The target is an HPr-rel-A system PqqD family peptide chaperone from Victivallales, or possibly one domain of it, with this sequence: MFLNPQIVFRREFDGSGLLFHPDTGEVFALNPTAAAICELIAAGERDEAELLNSLARSTRLPPEAPADLRTFLAQLRRRGFLTE

The starting binder is a 94-residue minibinder: MFEKELDEIAEALIKLDFETAKKLLEELKKKLRERGLSSLAKLVEFGVKQNIKIIEKIKSGELKLEGFSEEEQISYGVEDEFFFLKEMAEYLSQ

This is the structural model for those sequences.
């Protein structure tokens, strides 16, 4: 998976973030966990298992984390923020 | 383009004059929409709302940068946001 190369990813001062699609004008707010996930994807994390492993290094993941990650990634794909 | 309007909003936010910042935001949104720049209008609105939330976190102590005063943190947060907004304004306005 990759962030769509046409979108803008920005981390905010408080650790939150945004995804902005200049062609559609869509702005998608990211809480700090979501912003960290997008940063990992931008850095080269390619699949859900890699993302979960990286997140687990810095915090204990709740049992629902894999399903929540899938839901989040599906949202990004629907909105055109992810490719593949 | 729109640098003056963005600077005026940023100055109001740094002064904690959220009423003025919101009035200026509505005026800028109208100008942007009239010129077919609805994407930029949405982004500017989001950025201003985010800056207000971040300023509130700084004032409450929820967000703290070691080695910076409250005033320095507010200025950095607003200036960082508005540098980004100005870059997008240039990109989208051509």
């Amino acid at each position: 998976m990759f962030l769509n190369p046409q979108i803008v990813f920005r981390r905010e001062f408080d650790g939150s973030g945004l995804l902005f699609h200049p062609d559609t004008g869509e702005v998608f707010a990211l809480n700090p966990t979501a912003a960290a996930i997008c940063e990992l994807i931008a850095a080269g994390e390619r699949d859900e298992a890699e993302l979960l492993n990286s997140l687990a290094r810095s915090t204990r993941l709740p049992p629902e984390a894999p399903a929540d990650l899938r839901t989040f990634l599906a949202q990004l794909r629907r909105r055109g923020f992810l490719t593949e | 383009m729109f640098e003056k309007e963005l600077d005026e909003i940023a100055e109001a936010l740094i002064k904690l004059d959220f009423e003025t910042a919101k009035k200026l935001l509505e005026e800028l949104k109208k100008k942007l929409r009239e010129r077919g720049l609805s994407s930029l209008a949405k982004l500017v609105e989001f950025g201003v709302k985010q800056n207000i939330k971040i300023i509130e976190k700084i004032k409450s102590g929820e967000l703290k940068l070691e080695g910076f005063s409250e005033e320095e943190q507010i200025s950095y947060g607003v200036e960082d946001e508005f540098f980004f907004l100005k870059e997008m304004a240039e990109y989208l306005s051509q």

The site lies across the target's strands and adjoining loops. Its hydrophobic side chains include Val8, Leu18, Phe20, Val27 and Ala29 in the strands and Phe13 and Pro22 in the loops, with charged Arg10, Glu12 and Asp14 nearby. The binder meets them with helices 3 and 4 and the loop between. All structures and binding effects described here are computed, and none has been measured.

## Variant 1: position 39

Substituting serine 39 to methionine is expected to weaken the complex, so the starting design remains the running best. In helix 3, Ser39 rests against the target's Phe20 and hydrogen-bonds to its Gly25 backbone. With methionine, no reliable binding arrangement emerges, perhaps because a long side chain cannot fit so near that backbone.

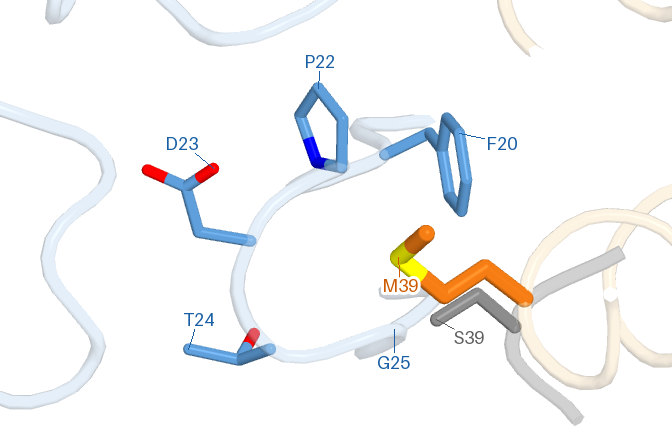
Serine 39 to methionine near target Phe20 and Gly25, with the old side chain gray, the new one orange and target residues blue. In every panel, a dashed line is a polar contact in that particular model; the discussion ignores those that don't recur across predictions.

## Variant 2: position 73

Glutamine 73 to isoleucine gives no real departure from the running best in predicted affinity and is set aside. On helix 4, the glutamine only grazes the target's Phe13, whereas isoleucine packs against it. That hydrophobic contact apparently adds little from this position.

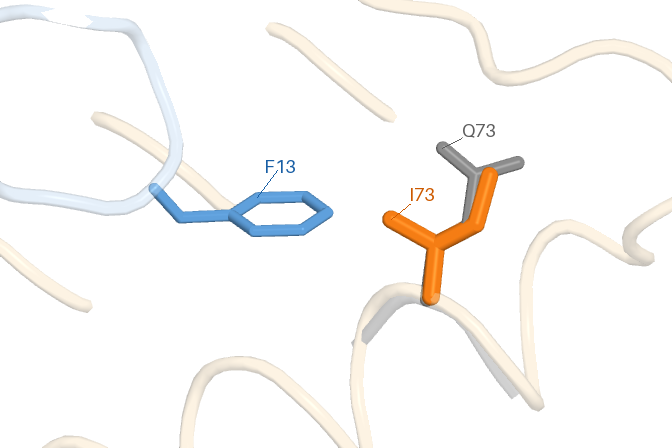
Glutamine 73 to isoleucine beside target Phe13.

## Variant 3: position 77

The binder is changed by glycine 77 to valine, and predicted binding improves, making this the running best. Glycine, a turn further along helix 4, hardly reaches the target's Phe13. Valine packs against the ring, probably covering hydrophobic surface that glycine leaves open. The gain comes even though the binder's Ser39 loses its hydrogen bond.

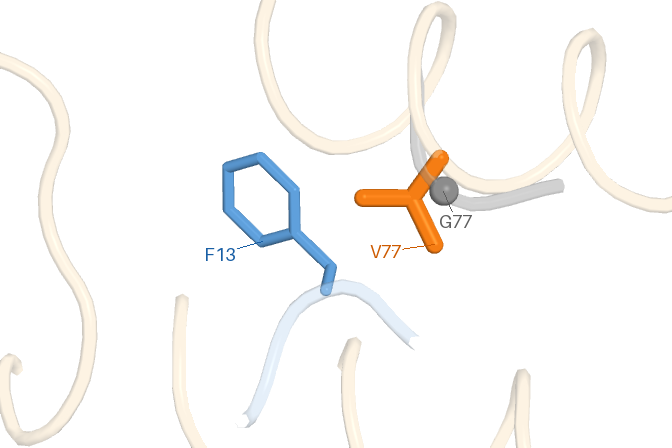
Glycine 77 to valine beside target Phe13.

## Variant 4: positions 43 and 81

Together, leucine 43 to phenylalanine and glutamate 81 to aspartate appear highly detrimental to modelled binding and are dropped. Leu43, on helix 3, lies against the target's Leu18 and Phe20, while Glu81, on helix 4, forms a salt bridge with target Arg10. The variant cannot be placed with confidence. Crowding by the ring or the acid's shorter reach could be responsible.

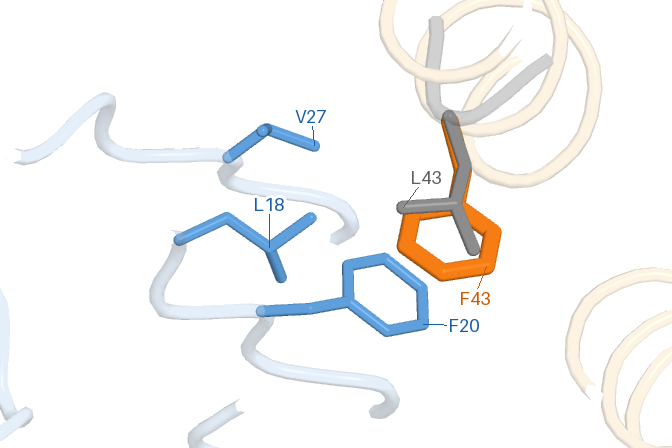
Leucine 43 to phenylalanine among target Leu18, Phe20 and Val27.

## Variant 5: positions 63 and 77

Leucine 63 to tryptophan with valine 77 to threonine yields poorer predicted binding, and neither stays. In the binder's loop, tryptophan keeps leucine's contacts with target Phe13 and Asp14 and adds a hydrogen bond to the Phe13 backbone. However, the more polar Thr77 scarcely meets that ring, and the binder's Tyr76 loses it too. The lost packing may outweigh the new bond.

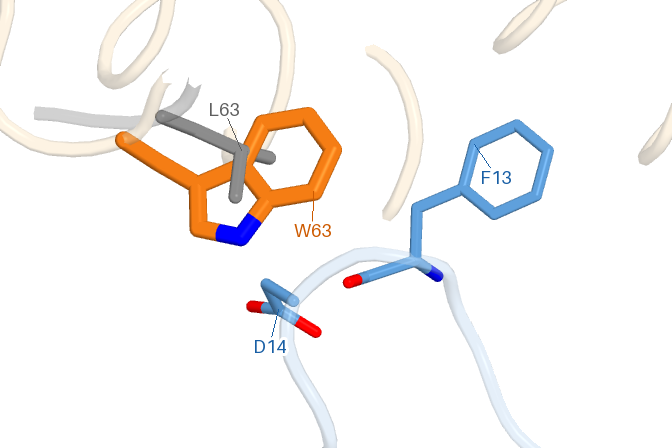
Leucine 63 to tryptophan near target Phe13 and Asp14.

## Variant 6: position 53

Lysine 53 to arginine is expected to leave the complex about as strong as before and is not adopted. The helix 3 lysine just brushes target Asp14, while arginine makes a salt bridge with it and a hydrogen bond to target Ser16. Such polar bonds may barely repay the cost of displacing water.

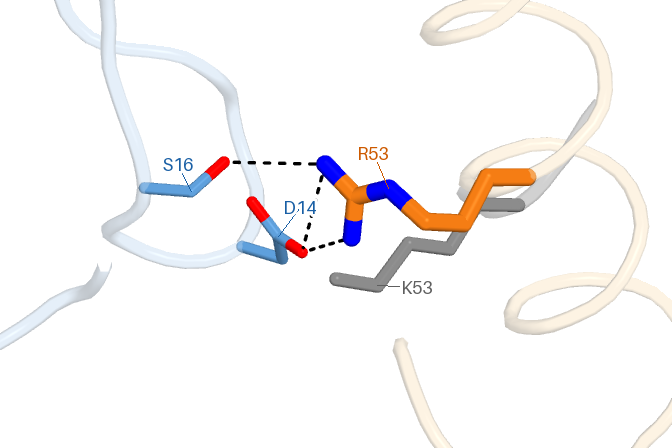
Lysine 53 to arginine near target Asp14 and Ser16.

## Variant 7: positions 46 and 81

Phenylalanine 46 to aspartate with glutamate 81 to lysine brings a steep decline in predicted affinity, and both are discarded. Phe46, on helix 3, covers the target's Leu18, Val27 and Ala29, but aspartate reaches only Val27 and puts a charge beside hydrophobic surface. Lys81 pairs with target Glu12 but sits near the like charge of Arg10. Either substitution could be costly.

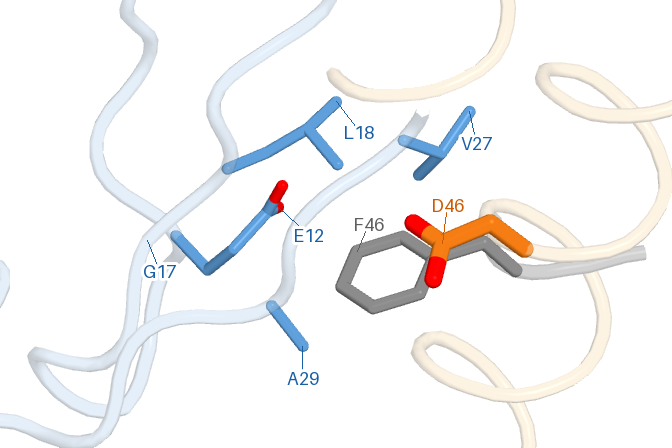
Phenylalanine 46 to aspartate near target Leu18, Val27 and Ala29.

## Variant 8: positions 43 and 84

The binder is changed by leucine 43 to valine and phenylalanine 84 to isoleucine. Severe impairment of binding is predicted, so the running best stands. Leu43 normally contacts target Leu18 and Phe20, and Phe84, on helix 4, contacts target Val8 and Arg10. No dependable complex is found, possibly because the smaller, branched replacements leave gaps.

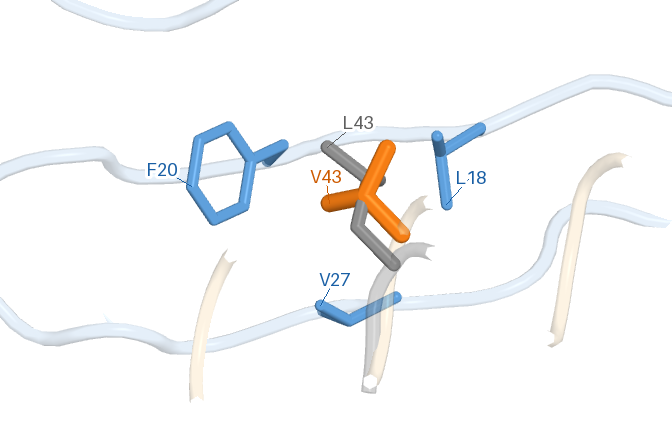
Leucine 43 to valine among target Leu18, Phe20 and Val27.

## Variant 9: positions 42 and 63

Lysine 42 to methionine with leucine 63 to phenylalanine appears detrimental to computed binding and is not kept. On helix 3, methionine skims target Gly25 and Val27 just as lysine does. Phe63 retains target Phe13 but gives up Asp14. That loss or the removal of lysine's charge might matter, but the two cannot be separated.

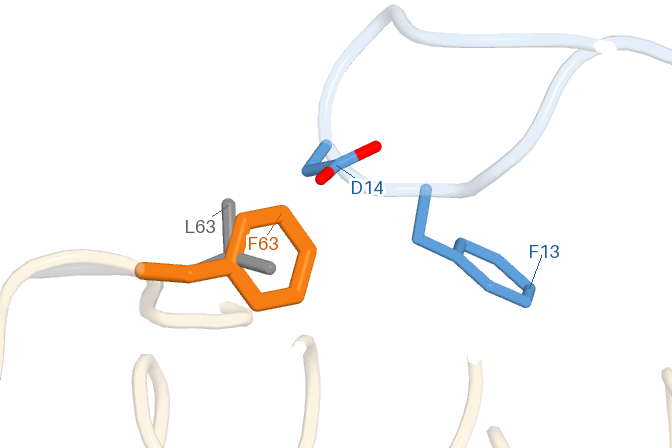
Leucine 63 to phenylalanine near target Phe13 and Asp14.

## Variant 10: position 42

With lysine 42 to arginine, predicted binding is essentially unaffected, and the running best keeps lysine. Arginine turns a glancing contact into a hydrogen bond with the target's Gly25 backbone. Its guanidinium group is a good donor, but this bond alone brings no clear gain.

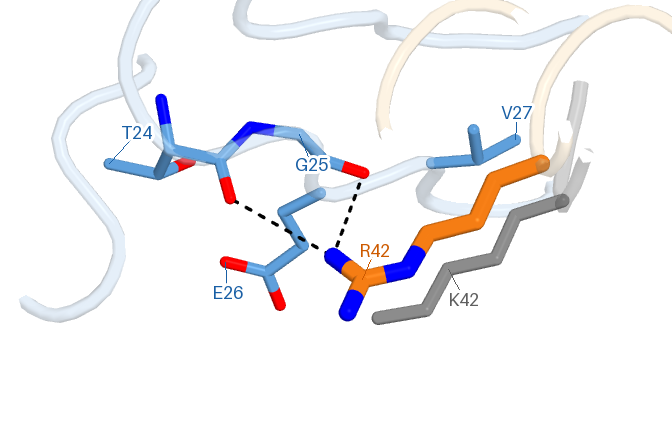
Lysine 42 to arginine near target Gly25 and Val27.

## Variant 11: positions 57 and 65

Lysine 57 to tyrosine with leucine 65 to methionine is expected to leave the complex much as it is, and neither is retained. On helix 3, Tyr57 trades a salt bridge with target Asp14 for packing, while loop residue Met65 largely withdraws from target Phe13. The binder's Lys53 now pairs with Asp14, which may compensate.

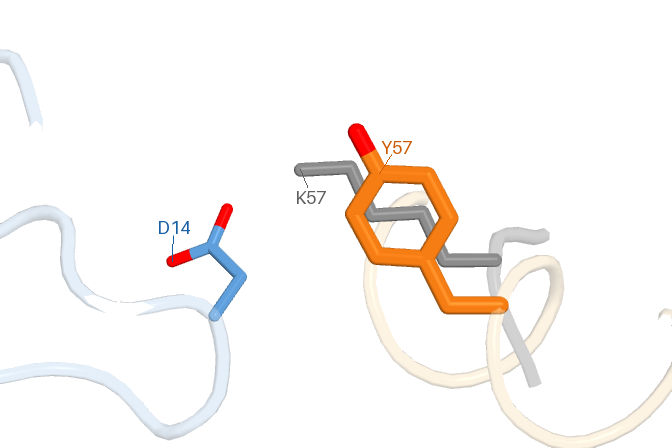
Lysine 57 to tyrosine beside target Asp14.

## Variant 12: positions 81 and 88

Glutamate 81 to arginine with methionine 88 to phenylalanine falls far below the running best in predicted affinity and is rejected. Glu81's bridge to target Arg10 and Met88's packing from helix 4 onto target Phe20 give way to an uncertain arrangement. Charge repulsion and a bulky, rigid ring are both plausible causes.

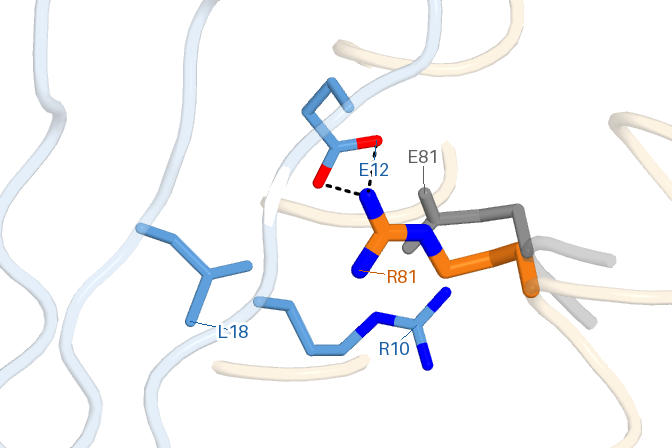
Glutamate 81 to arginine near target Arg10, Glu12 and Leu18.

## Variant 13: position 46

The binder is changed by phenylalanine 46 to asparagine, with no net effect on predicted binding, so phenylalanine stays. Asparagine keeps target Val27 but loses Leu18 and Ala29. Meanwhile the binder's Lys42 gains target Val27, and Lys53 bonds to target Asp14 and Ser16, perhaps offsetting the loss. Losing this ring is therefore unlikely to explain variant 7 by itself.

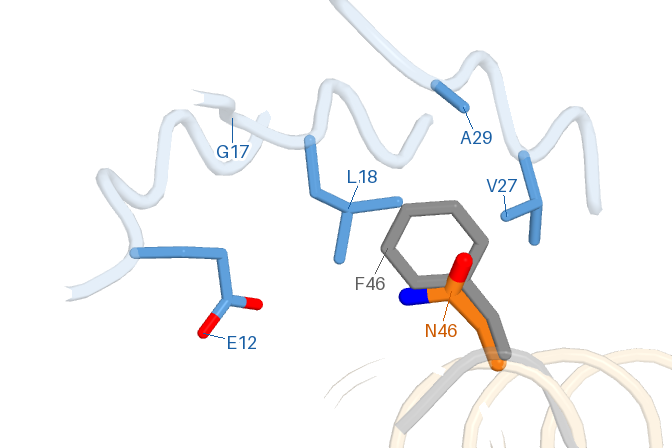
Phenylalanine 46 to asparagine near target Leu18, Val27 and Ala29.

## Variant 14: positions 54 and 65

Isoleucine 54 to leucine with leucine 65 to phenylalanine appears inconsequential for modelled binding and is left behind. On helix 3, Leu54 adds target Phe13 to isoleucine's contact with Asp14. Phe65 still meets Phe13, while the binder's Leu63 loses Asp14. These hydrophobic exchanges seem mainly to redistribute the packing.

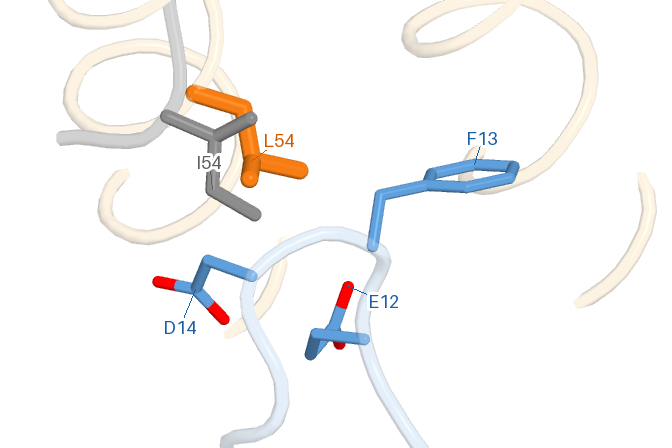
Isoleucine 54 to leucine near target Phe13 and Asp14.

## Variant 15: positions 39 and 46

Serine 39 to alanine with phenylalanine 46 to tyrosine gives improved predicted binding and becomes the running best. Small Ala39 keeps target Phe20 and also nestles against Gly25. Tyr46 gives up target Ala29 but holds Leu18 and Val27, and its hydroxyl allows a hydrogen bond to Glu12. The binder's Phe84 also gains target Leu18. Both substitutions look well suited, and neither can claim the gain alone.

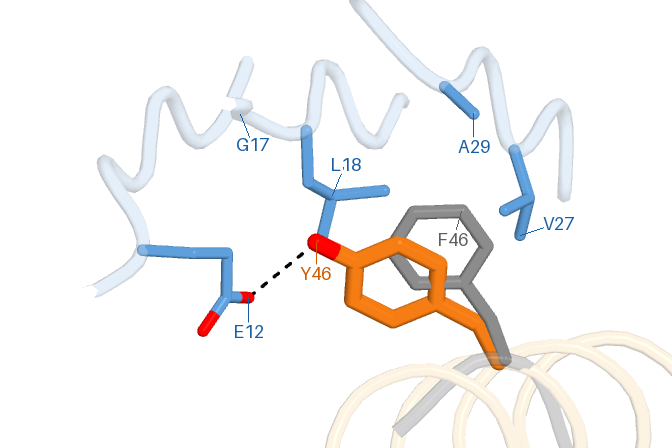
Phenylalanine 46 to tyrosine near target Glu12, Leu18 and Val27.

## Variant 16: positions 39 and 84

Alanine 39 to leucine with phenylalanine 84 to tyrosine is expected to weaken the complex greatly, and both are dropped. Ala39 fits against target Phe20 and Gly25, and Phe84 against target Val8, Arg10 and Leu18, but the variant has no trustworthy placement. As with methionine, position 39 may be overfilled, though the added hydroxyl at 84 could also interfere.

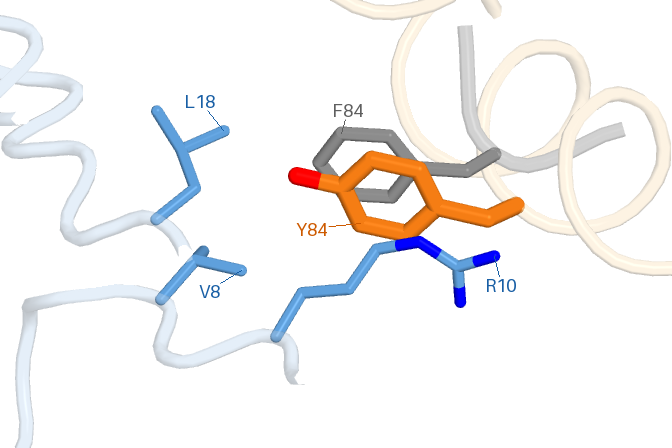
Phenylalanine 84 to tyrosine among target Val8, Arg10 and Leu18.

## Variant 17: positions 81 and 92

Glutamate 81 to arginine with leucine 92 to isoleucine produces a sharp decline in predicted affinity, leaving the running best in place. Arg81 bridges to target Glu12 but faces the positive Arg10. On helix 4, Ile92 keeps target Phe20 and loses Pro22. Every variant with a positive residue at 81 fares much worse, which suggests repulsion, although each carries a second substitution.

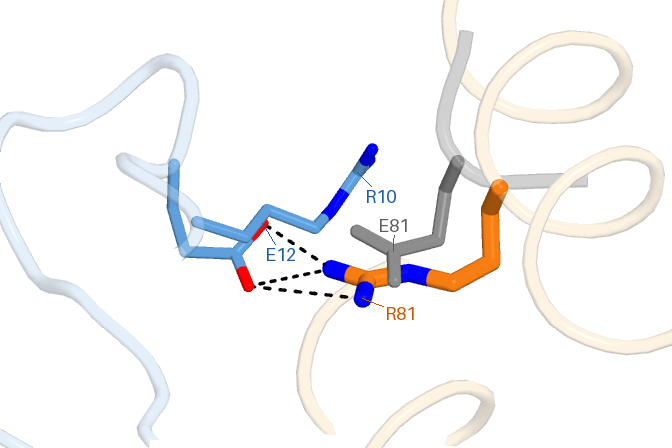
Glutamate 81 to arginine near target Arg10 and Glu12.

## Variant 18: positions 43 and 77

The binder is changed by leucine 43 to valine and valine 77 to glutamate. Predicted binding is impaired, and neither is kept. Val43 still touches target Phe20 and Glu77 still touches target Phe13, so the contacts explain little. A charged group beside that ring, or less bulk at 43, may be the cost.

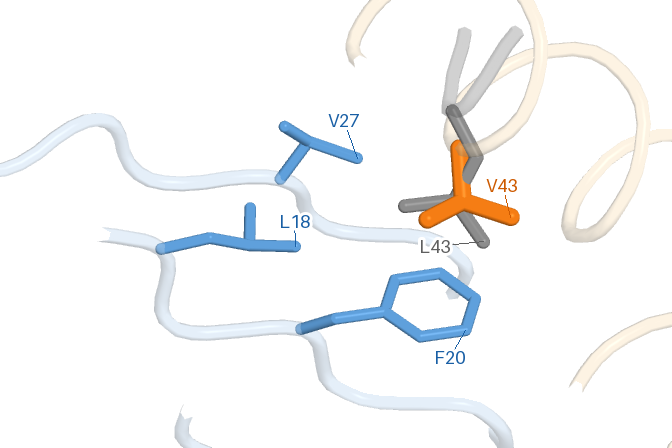
Leucine 43 to valine among target Leu18, Phe20 and Val27.

## Variant 19: positions 42 and 81

Lysine 42 to arginine with glutamate 81 to glutamine appears beneficial to computed binding, and both are carried forward. Arg42 again hydrogen-bonds to the target's Gly25 backbone. Glu81 pairs with target Arg10 but lies close to the like charge of Glu12, whereas neutral glutamine hydrogen-bonds to both. Since Arg42 alone changes little in variant 10, Gln81 is the likelier contributor, though that comparison uses an earlier design.

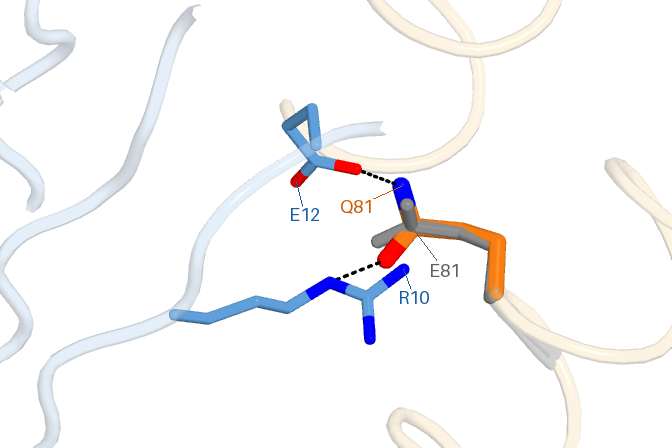
Glutamate 81 to glutamine near target Arg10 and Glu12.

## The resulting design and its target

Variant 19 is the overall best, with this sequence: MFEKELDEIAEALIKLDFETAKKLLEELKKKLRERGLSALARLVEYGVKQNIKIIEKIKSGELKLEGFSEEEQISYVVEDQFFFLKEMAEYLSQ

It carries Ala39, Arg42, Tyr46, Val77 and Gln81. It is predicted to bind far better than the starting design, and its interface is modelled with confidence.

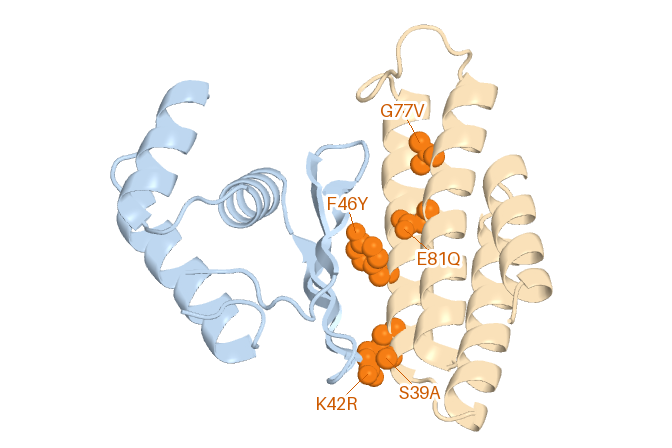
The final complex, target pale blue and binder pale orange, with side chains that differ from the start as orange spheres.

The predictions favor hydrophobic cover over the target's strands, supplied by the binder's Leu43, Phe84, Met88 and Leu92, with Tyr91 against target Pro22. Position 39 suits a small side chain beside target Phe20 and Gly25, and position 77 a compact hydrophobic one against Phe13, supported by the binder's Leu63 and Tyr76.

Around the target's Arg10 and Glu12, they favor a neutral hydrogen-bonding residue at 81, tyrosine at 46 and the retained salt bridge from binder Asp80 to Arg10. Added polar bonds from 42 or 53 do little on their own.

They argue against bulk at 39 and, on evidence from paired substitutions only, against positive charge at 81, polar or charged residues at 77, aromatic rings at 63, and replacing Leu43 or Phe84.